Target, a bacterial DUF1330 domain-containing protein: MSKGYWIARVDVHDADGYPAYVETAKPAFERFGANFLARGGKTDAIEGPGRARNVIIEFPSFQHAVDCYNSPEYQEAVKIRQKVADGEIVIVEGI

Starting binder, a nanobody (VHH): QVQLQESGGGLVQPGGSLRLSCAASGFTFKGYAMYWVRQAPEKGLEWVSTILPIGGRTYYKDSVKGRFTVSRDNAKNTLYLQMNSLKPEDAAQYYCARERPGGPFTIEDMYRGQGTQVTVSS

Here is the predicted structure of the unmutated complex.
């Protein structure tokens, strides 16, 4: 079965507030089988604008990745994240 | 290994100014957002300012906006904090910091140097 992935690019502009997002999001990631493959490591923005914090999360399937985002737990975390960070999340199916 | 070394702290009167520096080595400095955090005697670590690697966008805690300016020189692997109009509440040990990969984003878990002391008193 093909895996699902979140590809997230994030600039954290309120570092005191960001941990509350992380704690609030944690149950959703655990429930839907998130496996962090990249999380705030070295970044080199080769082409186009980049962001400072890049995250890749693997899920058991594309649907698990979608369900994680839409879960009540993660949607509460979105409210926090949007106040403390800017960025994008793209959900993709793997090969 | 990540190494960060802060300097430029000292004793100033209220309304005075200081410029902190942070020498970075052991990692690709320009590829990381850099942070200033501080620790006052009766408080935990507190975020002060962020500067992003790309575009050099900056963010500040509300209580320091307009008084502090963060900057970086990627060619010299150096982070700066210009502190103007200092208040007694700004007295703290100041650290530059970089995110630790792989973990949750918290300022307590970031790489930090030894810090540099800022004291504001008459």
């Amino acid at each position: 079965m093909s895996k699902g992935y979140w590809i997230a690019r994030v600039d954290v502009h309120d570092a005191d507030g960001y941990p509350a997002y992380v704690e609030t999001a944690k149950p959703a990631f655990e429930r839907f089988g998130a496996n962090f493959l990249a999380r705030g490591g070295k970044t080199d923005a080769i082409e186009g604008p980049g962001r400072a914090r890049n995250v890749i999360i693997e899920f058991p399937s594309f649907q698990h990745a979608v369900d994680c985002y839409n879960s009540p737990e993660y949607q509460e975390a979105v409210k926090i994240r949007q106040k403390v960070a800017d960025g994008e999340i793209v959900i993709v199916e793997g090969i | 290994q990540v190494q960060l070394q802060e300097s430029g702290g000292g004793l100033v009167q209220p309304g005075g100014s200081l410029r902190l520096s942070c020498a970075a080595s052991g990692f690709t400095f320009k590829g990381y957002a850099m942070y200033w955090v501080r620790q006052a005697p009766e408080k935990g670590l507190e975020w002060v300012s962020t500067i992003l690697p790309i575009g050099g966008r900056t963010y500040y805690k509300d209580s320091v906006k307009g008084r502090f300016t963060v900057s970086r020189d990627n060619a010299k692997n150096t982070l700066y904090l210009q502190m103007n109009s200092l208040k007694p509440e700004d007295a703290a040990q100041y650290y530059c910091a970089r995110e630790r990969p792989g973990g949750p984003f918290t300022i307590e878990d970031m790489y930090r140097g030894q810090g540099t002391q800022v004291t504001v008193s008459s």

The site on the target takes in strand residues V10 to V12, the loop from H13 to D16, and helix residues Y18, P19 and V22. It extends over A52 and R53 to a second loop, R39 to D44. Both chains are numbered sequentially, with no antibody scheme. All structures and binding effects described here come from computed models of the complex, and none has been measured.

In the starting binder, CDR1 lies against target G41 and K42, while CDR2 meets target D11, H13 and A52. Framework residues W47 and K61 engage the loop carrying target D16. CDR3 reaches target R39, R53 and the helix. Each candidate is built on the best design so far, called the reference, and compared with it. Substitutions are always in the binder.

E99→P/G103→P/F105→P is predicted to be deleterious. In the reference, E99 forms a salt bridge with target R53, the G103 backbone hydrogen-bonds to target R39, and F105 sits among target V12, A15, Y18 and R53. The candidate cannot be placed reliably. The prolines remove a charge and an aromatic ring and restrict the CDR3 backbone, any of which could be responsible.

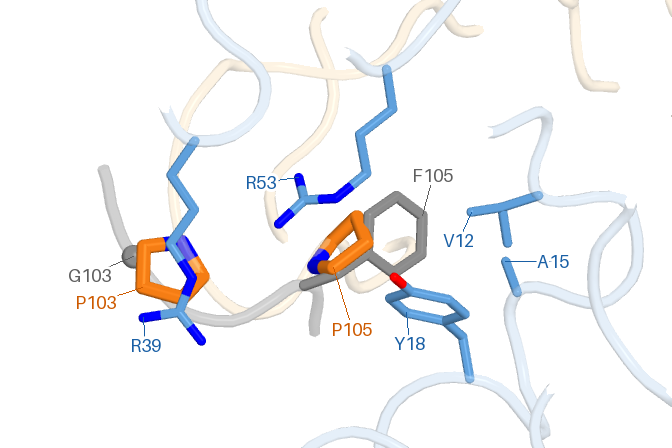
F105→P and G103→P near target Y18, R39 and R53, with old side chains gray, new ones orange and target residues blue. Here and below, any dashes link polar atoms that lie close in one sampled model; the description keeps to bonds found in a majority of the models.

A33→W/Y59→S/G102→I comes out behind in the prediction. Beforehand, A33 just grazes target A52, Y59 rests on target H13, and G102 makes a backbone hydrogen bond with target R39. No dependable binding pose emerges afterwards, so crowding by tryptophan, loss of the ring and strain in CDR3 are only possible explanations.

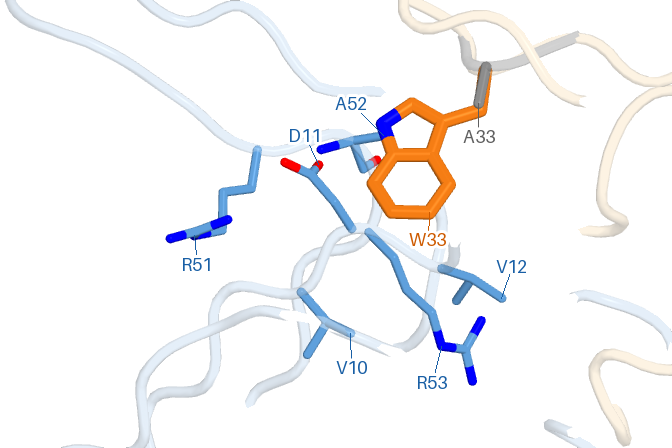
A33→W laid onto the earlier pose, near target D11, A52 and R53.

G103→E is predicted to be strongly beneficial and becomes the reference. This CDR3 position gives up its backbone hydrogen bond to target R39, and the glutamate only brushes that arginine. Elsewhere L52, I54 and P101 gain packing on target A52, A45 and G40 respectively, while W47 loses target H13 and F105 loses target V12. A negative charge near arginine may help, but no salt bridge appears, and the contacts do not explain so large a gain.

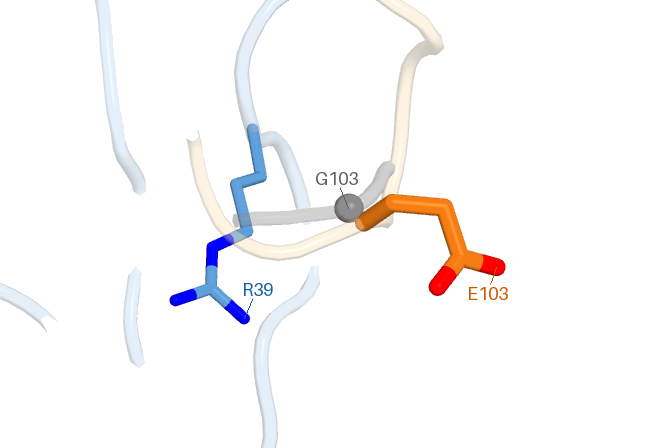
G103→E beside target R39.

P53→K is expected to reduce affinity sharply. The CDR2 proline rests on target A52, whereas lysine reaches target R51 and hydrogen-bonds to the backbone of target P49. The binder shifts, gaining backbone bonds to target V12 and H13 but losing CDR1 contacts with target G41, K42 and T43. The long, charged side chain probably does not fit the original arrangement.

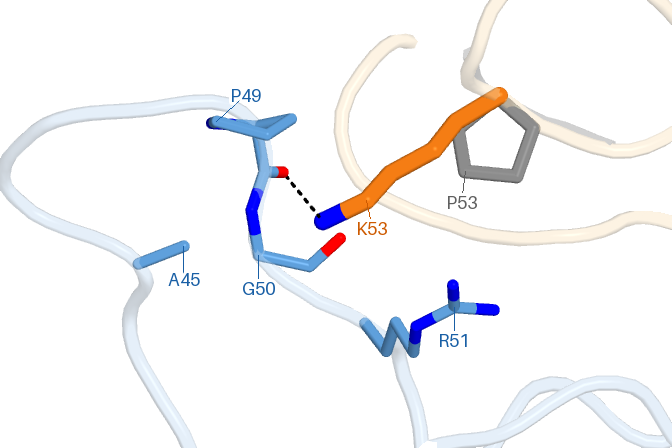
P53→K near target P49 and R51, with the old binder laid onto the new pose.

E99→G/P104→H falls far behind in the prediction. The E99 salt bridge to target R53 and the packing of P104 on target R39 both disappear, and neither replacement finds a lasting partner. Again the binder moves toward target V12 and H13 at the expense of CDR1. Either original residue may help to set the orientation.

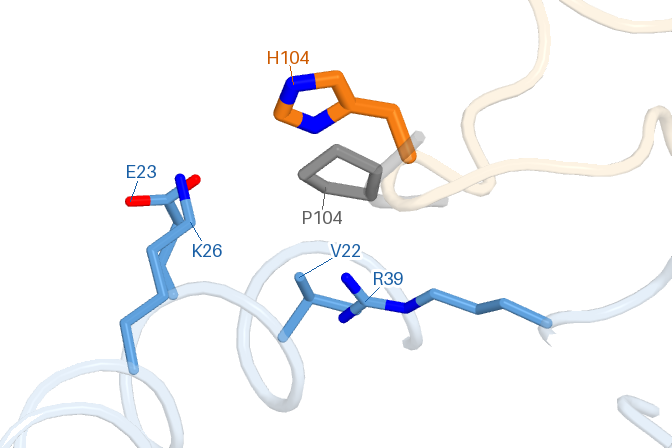
P104→H with target V22, E23, K26 and R39.

L52→Y/R57→K/Y59→F comes out ahead in the prediction, and all three CDR2 substitutions are carried forward. Y52 keeps the leucine's packing on target D11 and A52 and adds a hydrogen bond to the target V12 backbone. K57 forms a salt bridge with target D11, which R57 no longer holds in the reference, although it also lies near the positive target R51. F59 stays on target H13 but leaves V12, and binder Y35 loosens from target A15. The new polar contacts plausibly drive the gain, but no single substitution can be credited.

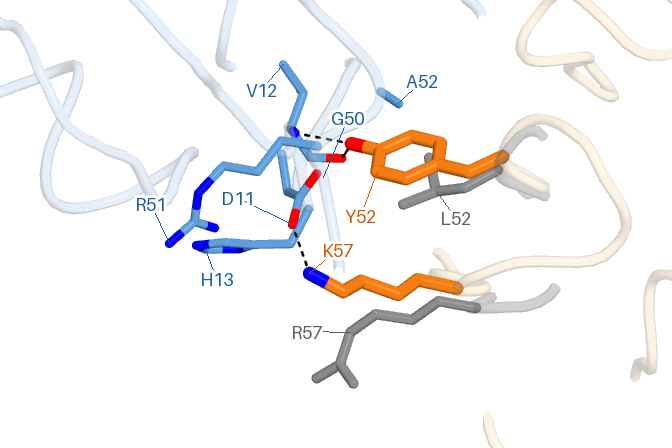
L52→Y and R57→K near target D11, V12, R51 and A52.

For Y32→W/T50→V/P104→K, the predicted effect is strongly deleterious. In the reference, Y32 covers target G41 and K42, T50 skims target A15, and P104 leans on target R39. The candidate has no trustworthy placement. Tryptophan may be too bulky against the target loop, and lysine may be repelled by target R39.

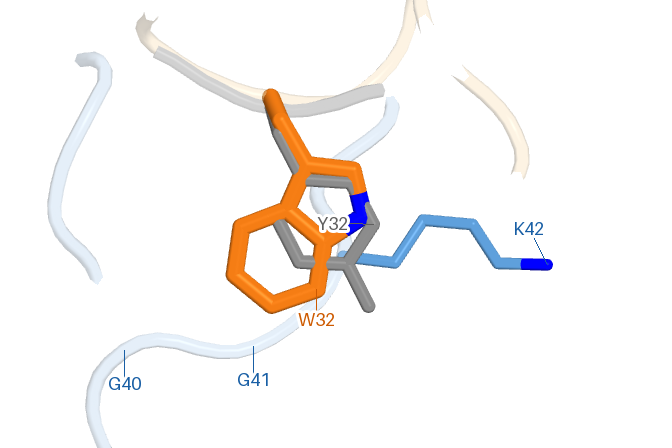
Y32→W laid onto the earlier pose, beside target G40, G41 and K42.

Y35→T is expected to reduce affinity greatly. The tyrosine, at the end of CDR1, makes only marginal contact with target A15, and threonine makes no stable contact. Packing rearranges elsewhere: W47 trades target D16 for H13, F105 trades target P19 for V12, and K57 no longer packs against target D11. The ring may therefore matter as a support for other interface side chains.

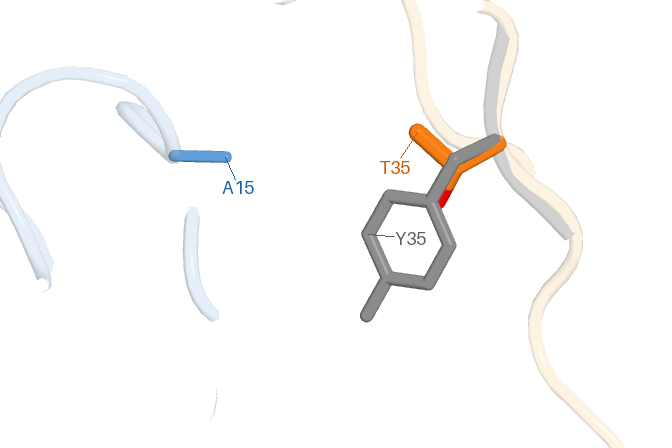
Y35→T near target A15.

G31→L/A33→N is predicted to be beneficial, and this CDR1 pair joins the reference. L31 preserves the backbone hydrogen bond to target T43 and adds packing on target K42 and D44, whose aliphatic portions can accommodate a nonpolar neighbor. N33 lightly touches target A52, where alanine has no steady contact. Y52 gains a hydrogen bond to target D11, T28 leaves target K42, and K57 moves away from target R51 while losing packing on D11. The added leucine surface is a plausible contributor.

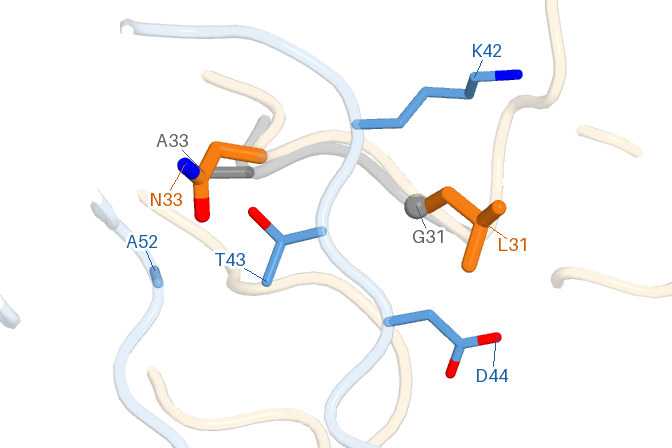
G31→L and A33→N with target K42, T43, D44 and A52.

With Y52→F/F59→Y/P104→Y, the candidate comes out behind in the prediction. F52 lacks the hydroxyl that bonds to target D11, and it leaves target A52 to spread over V12, H13 and D86. Y59 hydrogen-bonds to target D86, and Y104 adds target V22 to its contact with R39. These gains accompany a shifted pose that pulls L31 off target K42 to D44, apparently a poor exchange.

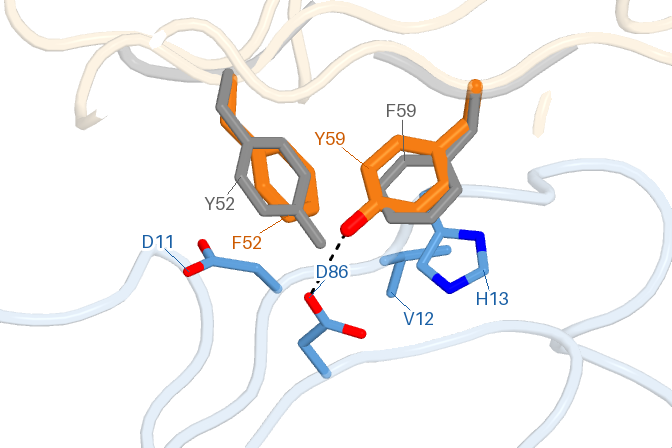
Y52→F and F59→Y near target D11, H13 and D86, with the old binder laid onto the new pose.

Y52→F/I54→L/F105→L is predicted to be strongly deleterious. F52 again loses the hydrogen bond to target D11, and position 54 loses its faint contact with target D44. The smaller L105 keeps target Y18 and R53 and picks up V12, but releases A15 and P19. The binder shifts and L31 disengages. Reduced coverage of the helix may compound the loss of the hydroxyl.

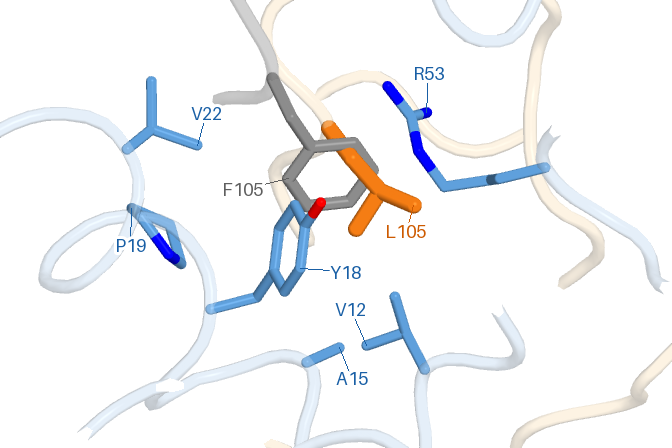
F105→L among target V12, A15, Y18, P19 and R53.

P101→Q is predicted to be neutral, so the reference keeps proline. Glutamine lies against target G40 and G41 just as proline does. This suggests that the flat glycine stretch accepts different side chains and that the proline ring is not essential.

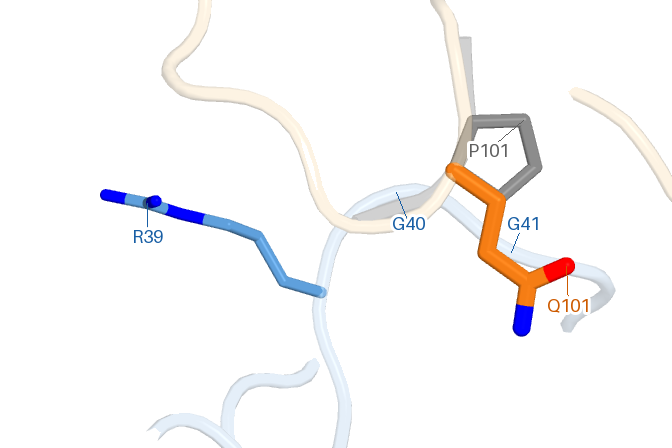
P101→Q beside target R39, G40 and G41.

L31→D is expected to reduce affinity. Aspartate retains the backbone bond to target T43 and the packing on target K42, but loses target D44. No salt bridge forms with the lysine, and the acidic target D44 may repel the new carboxylate. Nonpolar packing seems to suit this spot better.

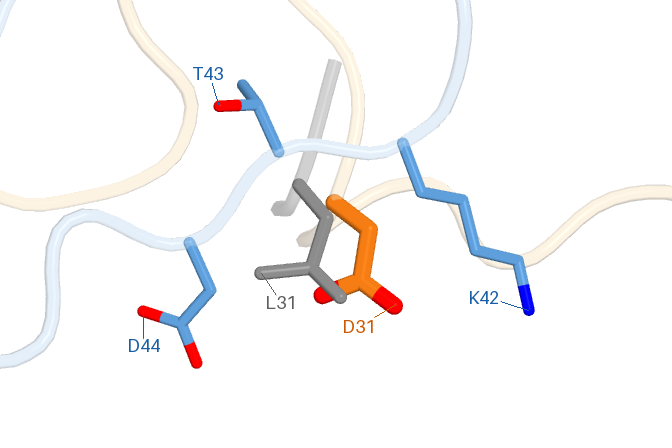
L31→D beside target K42, T43 and D44.

The prediction puts Y52→I/E103→R/F105→W far behind. I52 still touches target D11 but loses the hydrogen bond and the contact with target A52. R103 remains at the edge of target R39, now with a like charge. W105 keeps the phenylalanine's partners and adds target V12, while CDR1 loses contacts with target G41 to T43. The missing hydroxyl, the charge reversal and the larger ring could each contribute.

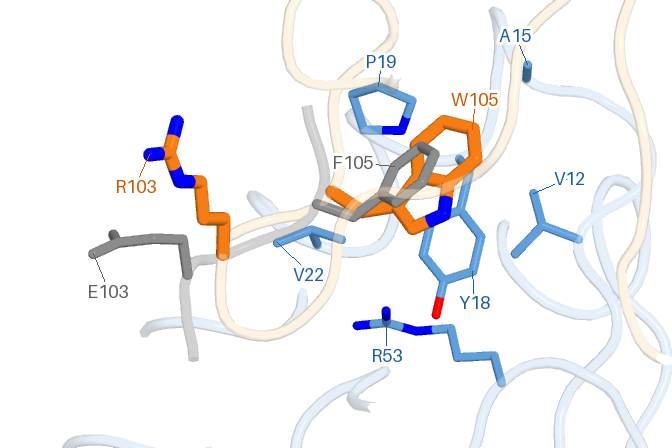
F105→W and E103→R, with target A15, Y18, P19 and R53.

Y32→F/F105→W is predicted to be strongly deleterious. Both rings keep their partners: target G41 and K42 for F32, and target A15, Y18, P19 and R53 for W105. However, P104 comes off target R39 and I107 off target A15. Tryptophan may displace its CDR3 neighbors, though its effect cannot be separated from removal of the Y32 hydroxyl.

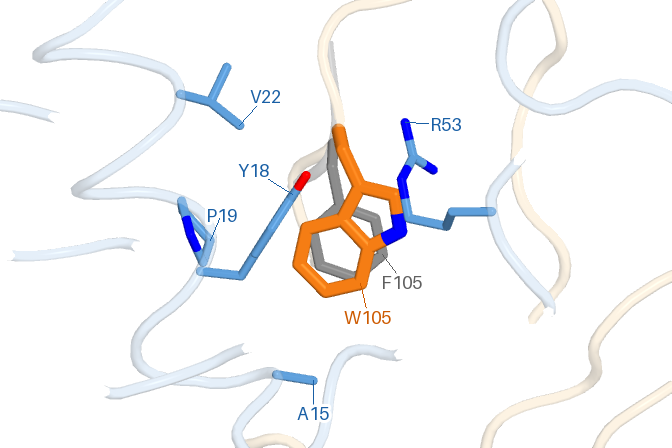
F105→W among target A15, Y18, P19, V22 and R53.

P53→N/P101→G comes out behind in the prediction. N53 turns a glancing contact with target T43 into a hydrogen bond to its backbone, and N33 gains one to the backbone of target A52. G101, however, hardly reaches target G40 and G41. Since glutamine is tolerated there, lost side-chain packing is a reasonable explanation, as is the flexibility that comes from removing both prolines.

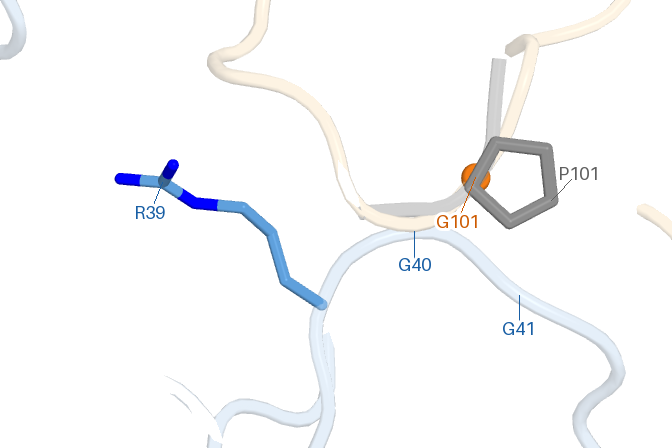
P101→G beside target R39, G40 and G41.

E99→P/F105→P is expected to reduce affinity substantially. P99 cannot replace the salt bridge to target R53, and P105 touches target V12, Y18 and R53 but no longer covers A15 or P19. The binder slides into a pose that costs L31 and Y32 contacts with target G41 to T43, which supports an anchoring role for CDR3.

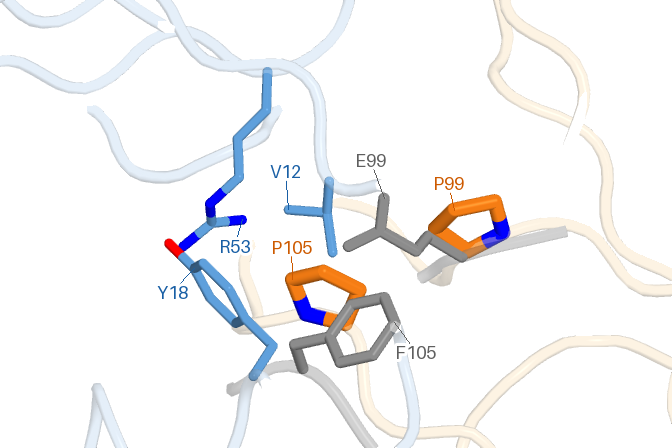
F105→P and E99→P near target V12, Y18 and R53, with the old binder laid onto the new pose.

F59→Y is neutral in the prediction, and F59 stays. Either ring rests on target H13, and the hydroxyl adds no contact. This reversion suggests that the earlier CDR2 gain owes more to Y52 or K57 than to F59.

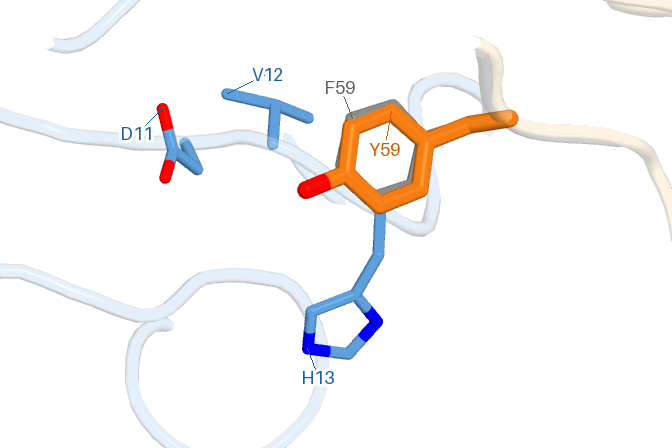
F59→Y near target D11, V12 and H13.

Y52→L/F105→P is predicted to be strongly deleterious. It removes the tyrosine that hydrogen-bonds to target D11 and the phenylalanine that spans target A15, Y18, P19 and R53. The resulting pose is too uncertain to interpret, but weakening CDR2 and CDR3 together is a likely cause.

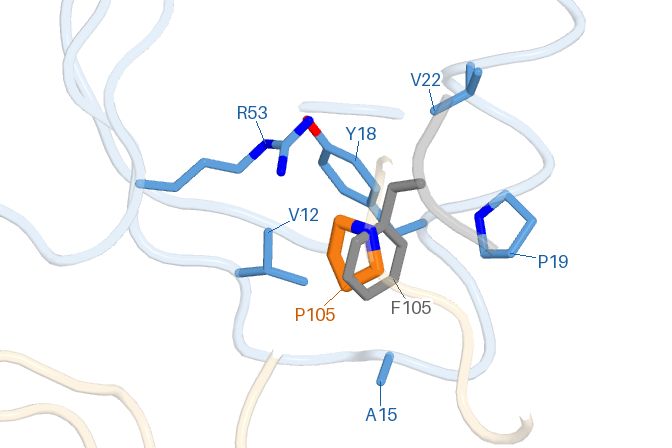
F105→P with target A15, Y18, P19 and R53.

The best design overall carries G31→L/A33→N/L52→Y/R57→K/Y59→F/G103→E. It comes out far ahead of the starting binder in the prediction, and its interface is modelled with confidence.

Final sequence: QVQLQESGGGLVQPGGSLRLSCAASGFTFKLYNMYWVRQAPEKGLEWVSTIYPIGGKTFYKDSVKGRFTVSRDNAKNTLYLQMNSLKPEDAAQYYCARERPGEPFTIEDMYRGQGTQVTVSS

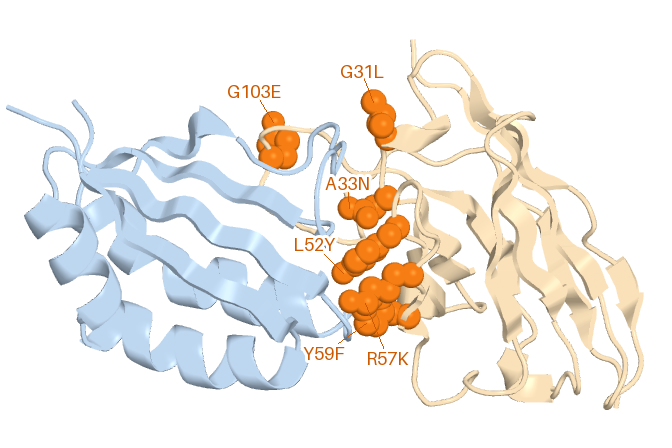
The final complex, with the target pale blue, the binder pale orange and side chains that differ from the start as orange spheres.

Against this target, the predictions favor a binder that holds both target loops at once. In CDR3, they favor an acidic E99 facing target R53 and a phenylalanine at 105 against target A15, Y18 and P19, although these positions are only ever changed alongside others. Glutamate at 103, near target R39, is the one gain traced to a single substitution. Position 101 takes proline or glutamine over the target glycines, next to the G102 backbone bond to target R39.

In CDR1, the predictions prefer a nonpolar L31 over target K42 and D44, with tyrosines retained at 32 and 35. In CDR2, they favor a hydrogen-bonding Y52 and a positive K57 at target D11, proline at 53, and either phenylalanine or tyrosine at 59 on target H13. Framework W47 and K61 maintain the contacts around target D16.

The predictions disfavor aspartate at 31, threonine at 35 and lysine at 53, as well as every combination tried that replaces Y32, Y52, E99 or F105. They also disfavor shifted poses that gain hydrogen bonds around target V12 and H13 while releasing CDR1 from target G41 to D44.